User: What surface does this 74-residue minibinder cover on its target, an HTH merR-type domain-containing protein from Actinomycetes?

Target: MTVTEVPAGGVTISAAAELSGLTVDTLRYYEKEGLSLRRPGRSASGQRRYTEEDVRWLGTLVMLRRTGMPIRDIRRFVDLYRTEGSEAQRLAILEAHREHVLEELNEVQTHLDAINRKITYYKELVNG

Starting binder: SESEADSKLGEEALVSLATGAAVSIEKLKEHIAYFERKIAYYAKRRKSLFGGFLFEQYKKIRKKAKKKLKKAEQ

Predicted structure:
């Protein structure tokens, strides 16, 4: 029997923070800034419950931030998510981000090339 | 159901780590066993973005729980 990651009623904000590797304050900031896929709400007991969909989105959000996507672009992605038929527009945001990441990769390669030239110079001094 | 019982155990385990609440050695072992099941589950799903993320997160979480257990056994 496989244990699923989908709790029936969701998890508390503390559990979601631990699971995502974020702080509770960061999760509250994300809700305040409109980066949650669903509108903020409270359970009948008044406590925020993070459903499977919420946790899945948090994982995506962590990845997008880690790869350098600006908050404004993530907010635009979330706004589009609430619009039916927006898949192509959301894909375009991701494709544009991919191009940015590729540009950063190329820049790092340029820096590596410069360091390799410096290493060659010093190797000649040491061996020379 | 068994899934509902596991859900309650999982949330208890995560909250315990997040808050630093004191728990018995027996409960810590139960929490670690739960985390090991989640690691095994997501190990088979590492290729997906979400599955890979949770695989790594549960490994970090298990390590944190094991450290807490080791301290409690001192």
């Amino acid at each position: 029997m496989t244990v699923t990651e989908v709790p029936a009623g969701g998890v508390t904000i503390s559990a979601a923070a631990e699971l995502s590797g974020l702080t509770v304050d960061t999760l509250r900031y994300y809700e305040k800034e409109g980066l949650s896929l669903r509108r903020p709400g409270r359970s009948a007991s008044g406590q925020r419950r993070y459903t499977e969909e919420d946790v899945r989105w948090l994982g995506t959000l962590v990845m997008l931030r880690r790869t350098g996507m600006p908050i404004r672009d993530i907010r635009r992605f979330v706004d589009l998510y609430r619009t039916e038929g927006s898949e192509a527009q959301r894909l375009a945001i991701l494709e544009a981000h991919r191009e940015h990441v590729l540009e950063e990769l190329n820049e790092v390669q340029t820096h590596l090339d410069a360091i390799n030239r410096k290493i060659t110079y010093y190797k000649e001094l040491v061996n020379g | 159901s068994e899934s509902e019982a596991d859900s309650k155990l999982g949330e208890e385990a995560l909250v315990s780590l997040a808050t630093g609440a004191a728990v018995s050695i027996e409960k810590l072992k139960e929490h670690i066993a739960y985390f090991e099941r989640k690691i095994a589950y997501y190990a088979k799903r590492r290729k997906s973005l979400f599955g890979g993320f949770l695989f790594e997160q549960y490994k970090k979480i298990r390590k944190k729980a094991k450290k807490k257990l080791k301290k409690a056994e001192q």

Reply: It covers the target's N-terminal loop, the helix bearing Glu18 and Leu19, the strand residue Arg49, and a largely nonpolar helical patch from Val55 to Met63. The binder's first and third helices make most of the contacts. All structures and binding effects here are computed, and only experiments could confirm them. Each mutant is compared with its parent, the best design so far.

User: What does editing the binder's Phe53 to Leu do?

Reply: The mutant scores far below the parent. Phe53, on helix 3, rests against the target's Ser20, Gly59 and Val62, whereas with leucine the binder cannot be placed reliably. Glycine leaves the target's backbone exposed, and a broad, flat ring probably covers it better than a branched side chain.

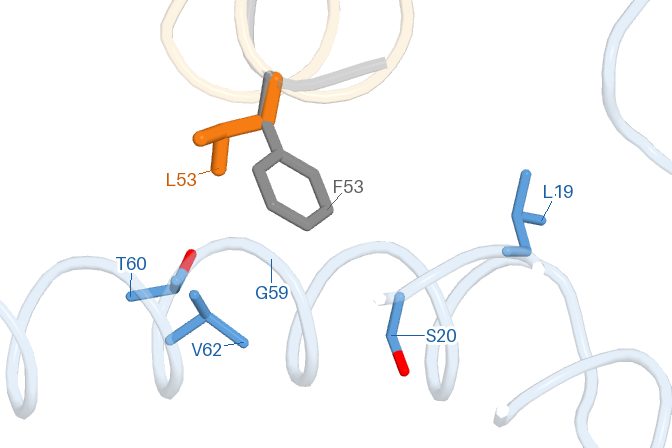
Phe53 to Leu is overlaid on the parent's pose, with the old side chain gray, the new one orange, and target residues including Ser20, Gly59 and Val62 blue. Throughout, dashed lines are the polar contacts of just the one model drawn; the text goes by what most predictions agree on, which may be fewer bonds.

User: And Gln57 to Ile, one turn along?

Reply: It is disfavored by the calculation. Gln57 hydrogen-bonds to the backbone of target Leu19. Isoleucine's side chain cannot do that, which may be why the mutant's pose is uncertain.

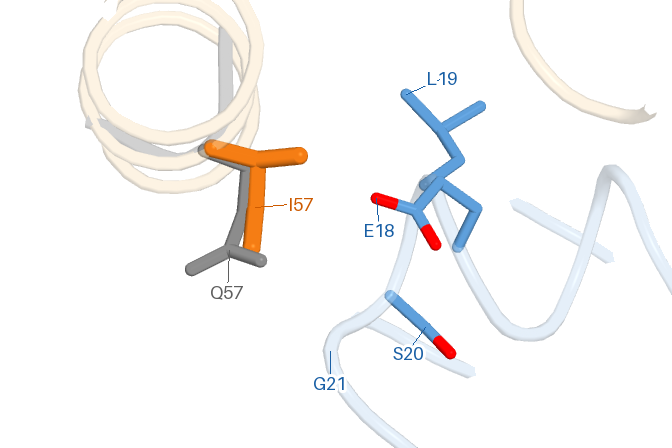
Gln57 to Ile is laid onto the parent's pose near target Glu18, Leu19 and Ser20.

User: What about Lys38 to Glu with Tyr41 to Arg, on helix 2?

Reply: Together they give a much poorer predicted binder. In the parent, Lys38 hydrogen-bonds to the backbone of target Thr4, while Tyr41 has no lasting contact. The mutant has no dependable pose. Glutamate cannot donate that bond, but either edit could be responsible.

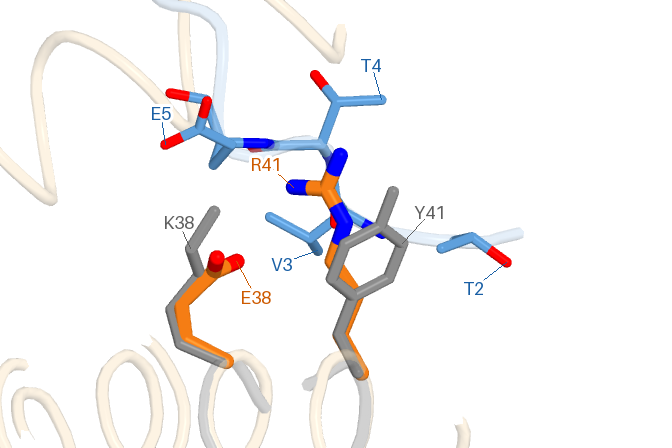
Lys38 to Glu and Tyr41 to Arg are overlaid on the parent's pose beside target Val3, Thr4 and Glu5.

User: How does the binder's Glu2 to Tyr fare?

Reply: It scores below the parent. Glu2 lies in a loop with no consistent partner, and the tyrosine reaches target Thr4. That added contact does not explain the decline.

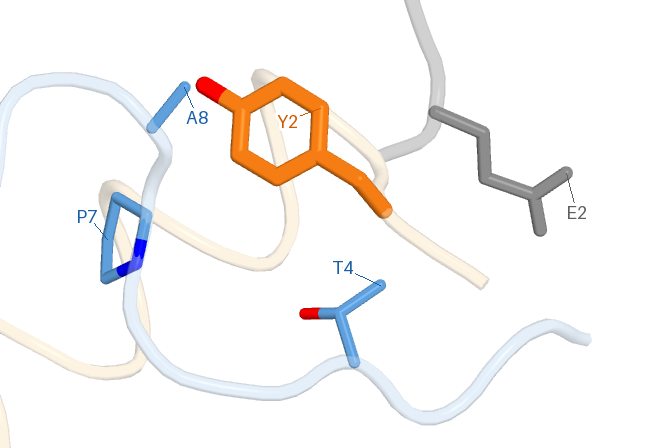
Glu2 to Tyr appears near target Thr4, Pro7 and Ala8, with the parent laid onto the mutant's pose.

User: Back on helix 3, what about Phe50 to Leu?

Reply: The modelled interface deteriorates. Phe50 lies against target Val55 and Arg56, and the leucine mutant finds no clear placement. An aromatic ring can cover both a valine and the long side chain of an arginine, which leucine may be too small to do.

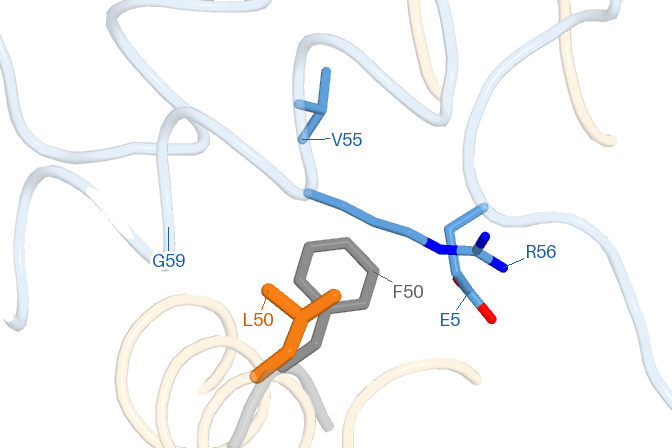
Phe50 to Leu is shown with target Glu5, Val55, Arg56 and Gly59.

User: What happens with Phe53 to His?

Reply: The calculation strongly disfavors it. The parent's packing against target Ser20, Gly59 and Val62 gives way to an unreliable pose. Histidine is flat but smaller and more polar, suggesting that ring shape alone is not enough here.

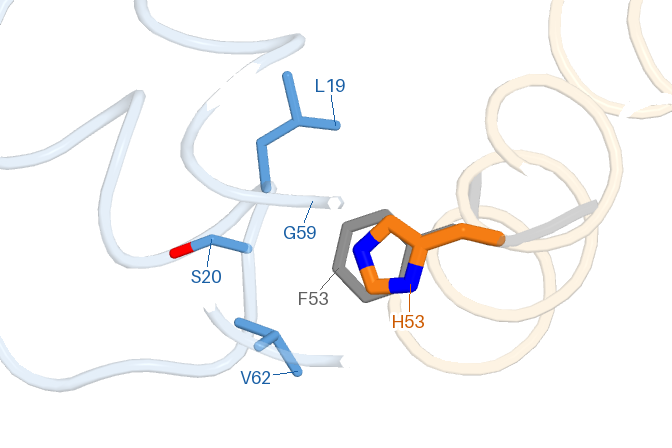
Phe53 to His is set on the parent's pose among target Leu19, Ser20, Gly59 and Val62.

User: And Glu11 to Tyr, on helix 1?

Reply: This mutant is a far poorer predicted binder. Glu11 touches target Val11, hydrogen-bonds to the backbone of target Thr12 and forms a salt bridge with target Arg49. With tyrosine, no convincing arrangement emerges, plausibly because a bulky neutral ring cannot replace the carboxylate.

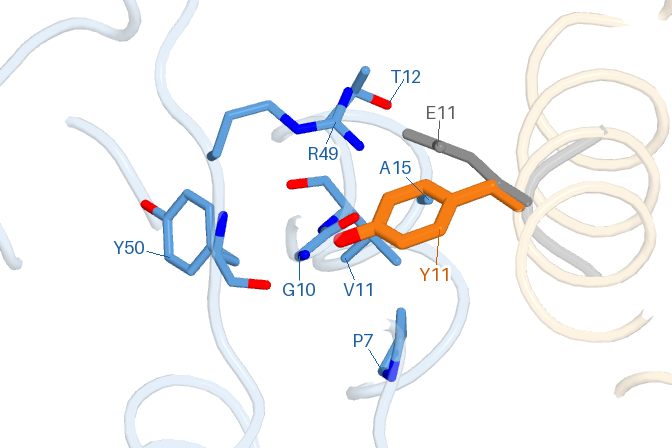
Glu11 to Tyr is overlaid on the parent's pose by target Val11, Thr12 and Arg49.

User: What does Phe50 to Ile give?

Reply: It scores below the parent. The ring's contacts with target Val55 and Arg56 have no trustworthy counterpart, since the mutant's placement is uncertain. As with leucine, being hydrophobic seems insufficient.

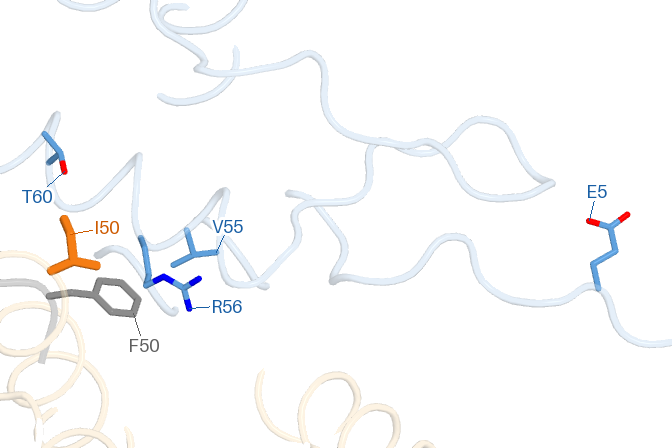
Phe50 to Ile is drawn beside target Glu5, Val55, Arg56 and Thr60.

User: How about Phe50 to Ser together with Phe53 to Val?

Reply: The modelled interface deteriorates sharply. The rings covering target Val55 and Arg56, and Ser20, Gly59 and Val62, are both gone, and the pose is unresolved. Lost nonpolar surface is a likely cause, though each edit's share is unknown.

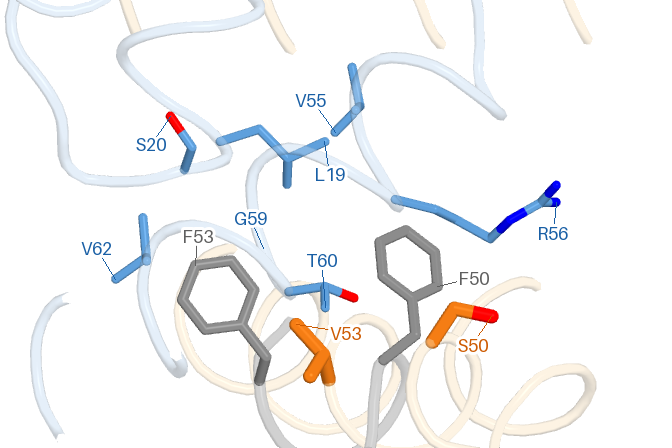
Phe50 to Ser and Phe53 to Val are shown with target residues including Val55, Arg56, Gly59 and Val62.

User: What about Leu49 to Phe, also on helix 3?

Reply: It scores above the parent and is carried forward. Leu49 touches only target Met63, while phenylalanine also spreads over target Gly59 and Thr60. The wider coverage apparently outweighs a lost contact between binder Leu54 and target Leu19.

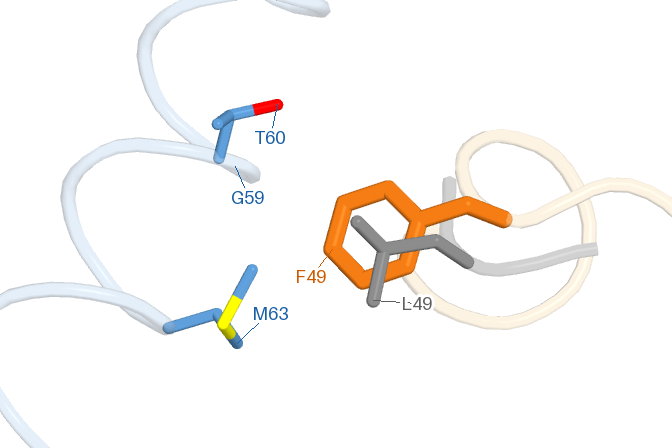
Leu49 to Phe is shown against target Gly59, Thr60 and Met63.

User: And the binder's Lys60 to Arg?

Reply: The calculation favors it, making this mutant the parent. Lys60, on helix 3, sits near the like charge of target Arg66. Arginine instead forms a salt bridge with target Glu18 and hydrogen-bonds to its backbone, probably helped by its broad guanidinium group. Binder Gln57 loses its hydrogen bond to target Leu19, so that bond seems dispensable in this setting.

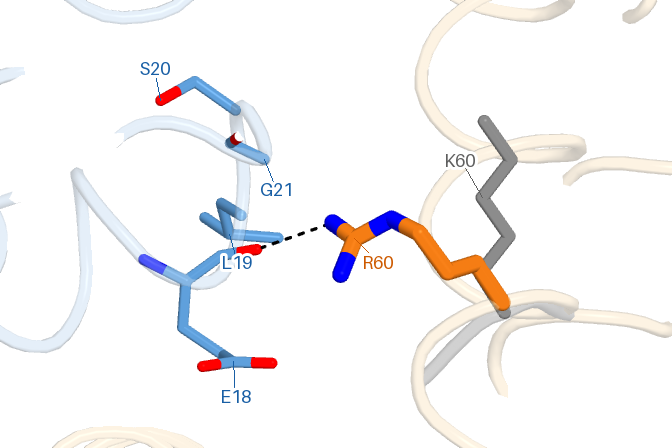
Lys60 to Arg appears beside target Glu18, Leu19, Ser20 and Gly21.

User: What does Gly52 to Leu do?

Reply: It scores about level with the parent and is not kept. Neither residue at this helix 3 position holds a contact with the target. Elsewhere, binder Ser7 leaves target Pro7 and binder Ile61 leaves target Glu18, with no evident net cost.

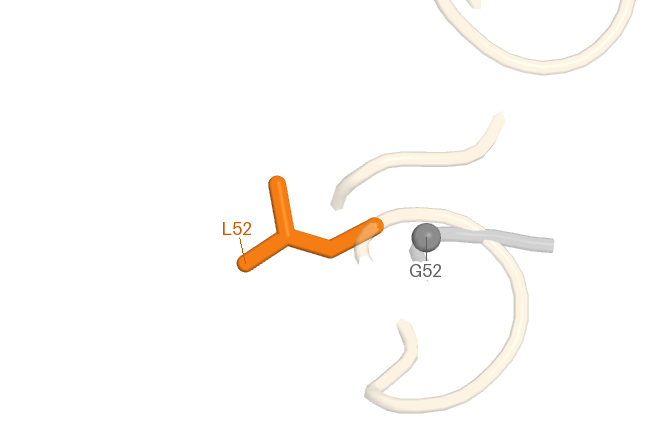
Gly52 to Leu is shown with no target residue near enough to draw.

User: How does Phe49 to Asn compare?

Reply: It makes a poorer predicted binder. Phenylalanine covers target Gly59, Thr60 and Met63, whereas asparagine keeps no steady contact, presumably being too short and polar for this patch.

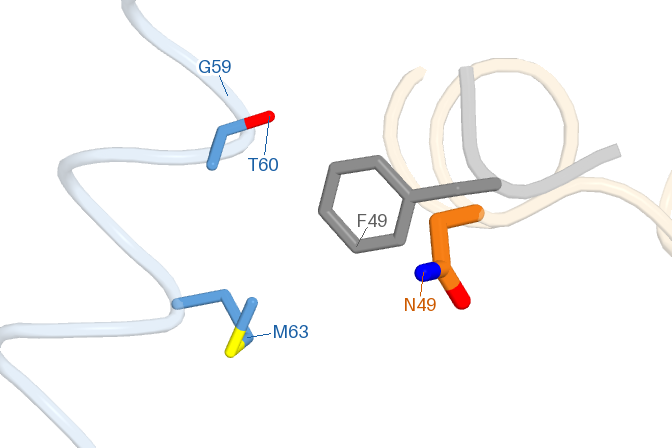
Phe49 to Asn is drawn with target Gly59, Thr60 and Met63.

User: What about Ala13 to Gly with Tyr42 to Asn?

Reply: The modelled interface improves, and both edits pass into the parent. Binder position 13, on helix 1, has no stable target contact before or after. On helix 2, Tyr42's packing against target Glu5 becomes a hydrogen bond from asparagine, whose amide suits a carboxylate. Binder Lys64 also gains packing against target Glu18, while binder Leu14 leaves target Leu19. The new bond may help, but neither edit can be credited alone.

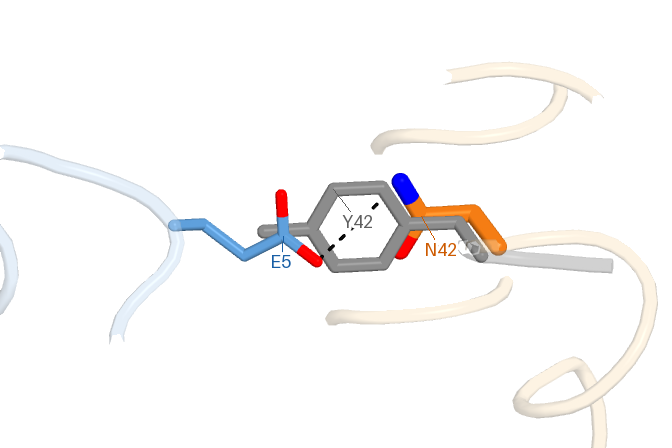
Tyr42 to Asn is shown next to target Glu5.

User: And Leu17 to Lys, on helix 1?

Reply: The mutant scores far below the parent. Leu17 leans on target Glu18, and lysine leaves the binder's position in doubt. Although lysine could pair with glutamate, binder Arg60 and Lys64 are already there, so it may crowd positive charges while giving up nonpolar packing.

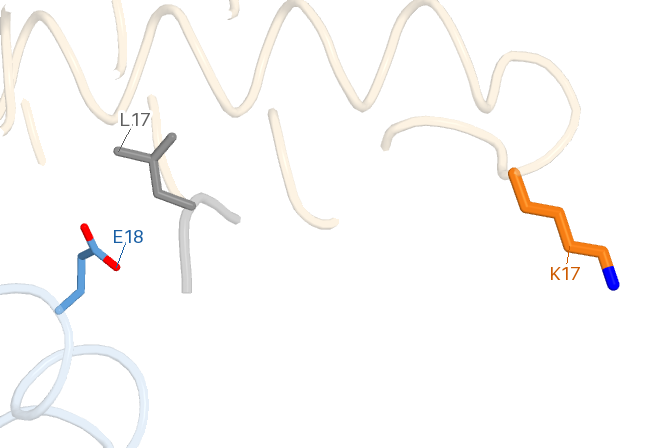
Leu17 to Lys is laid onto the parent's pose beside target Glu18.

User: What happens with Glu11 to Asp?

Reply: It is disfavored by the calculation. Aspartate keeps the hydrogen bond to target Thr12's backbone, but loses the bond to its side chain, the packing on target Val11 and the salt bridge with target Arg49. The charge is unchanged, so reach probably matters. Binder Leu14 and Ile61 also leave target Glu18 as binder Ala18 meets it, and binder Asn42 loses its bond to target Glu5.

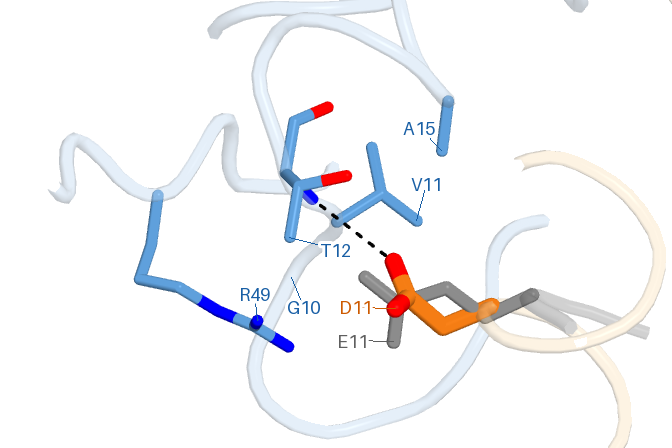
Glu11 to Asp appears with target residues including Val11, Thr12 and Arg49.

User: How about Ile61 to Ala, on helix 3?

Reply: The modelled interface deteriorates. Ile61 sits against target Glu18 and Leu19, which alanine seems too small to reach. Other contacts shift: binder Leu14 regains target Leu19 and new hydrogen bonds reach the target's loop backbone, but the losses include binder Phe53's contact with target Val62 and binder Lys38's salt bridge with target Glu5.

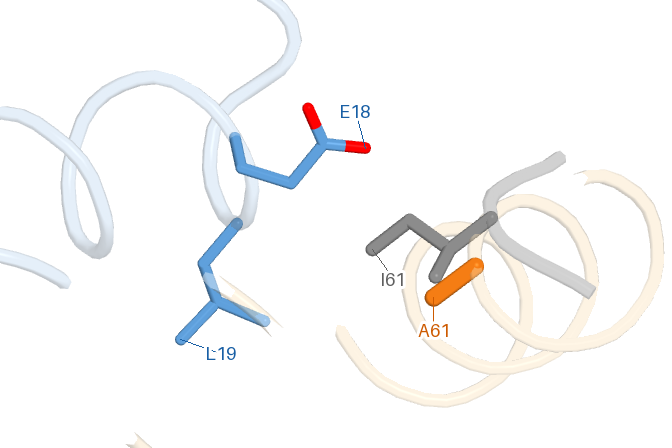
Ile61 to Ala is shown beside target Glu18 and Leu19.

User: And Phe50 to Lys with Tyr58 to Ile?

Reply: This pair is strongly disfavored. In the parent, Phe50 nestles among target Glu5, Glu52, Val55 and Arg56, whereas lysine only grazes Arg56, a like charge. Further along helix 3, Tyr58 touches target Leu19, but isoleucine meets target Glu5 instead. That glutamate loses its contacts with binder Tyr41 and Asn42, and its salt bridge with binder Lys38 becomes simple packing. A cost from removing Phe50 would fit the earlier mutants, though these edits are not separated.

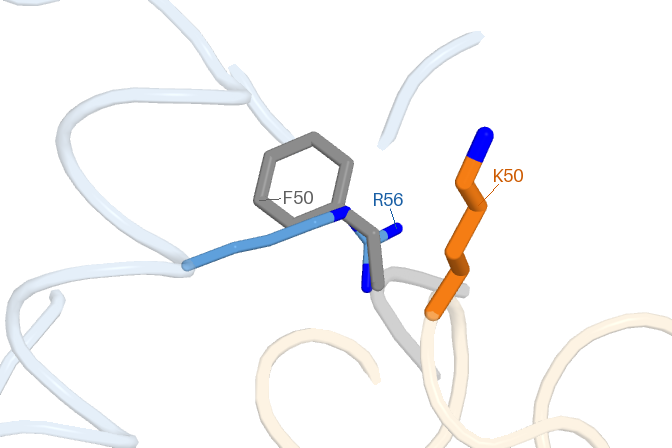
Phe50 to Lys appears near target Arg56, with the parent laid onto the mutant's pose.

User: Which design is best overall?

Reply: The one carrying Ala13 to Gly, Tyr42 to Asn, Leu49 to Phe and Lys60 to Arg. It scores far above the starting design, and its interface is predicted with confidence.

Final binder: SESEADSKLGEEGLVSLATGAAVSIEKLKEHIAYFERKIAYNAKRRKSFFGGFLFEQYKRIRKKAKKKLKKAEQ

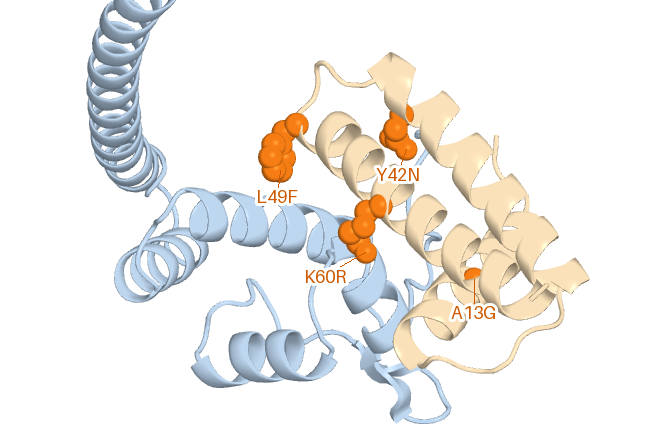
The whole final complex has the target pale blue, the binder pale orange, and side chains that differ from the start as orange spheres.

User: So what does this target want from a binder?

Reply: The predictions favor phenylalanines at binder positions 49, 50 and 53, covering the target helix from Val55 to Met63. They also favor glutamate at binder position 11, long enough to reach both Thr12 and Arg49 on the target.

Around target Glu18 and Leu19, they favor nonpolar packing from binder Leu17 and Ile61, arginine over lysine at position 60, and glutamine over isoleucine at 57. Target Glu5 pairs with binder Lys38 and Asn42, although edits at those positions come only in combination.

The changes to avoid, by these predictions, are smaller or more polar replacements for the phenylalanines, a shorter acid or a neutral ring at binder position 11, lysine at 17, and alanine at 61.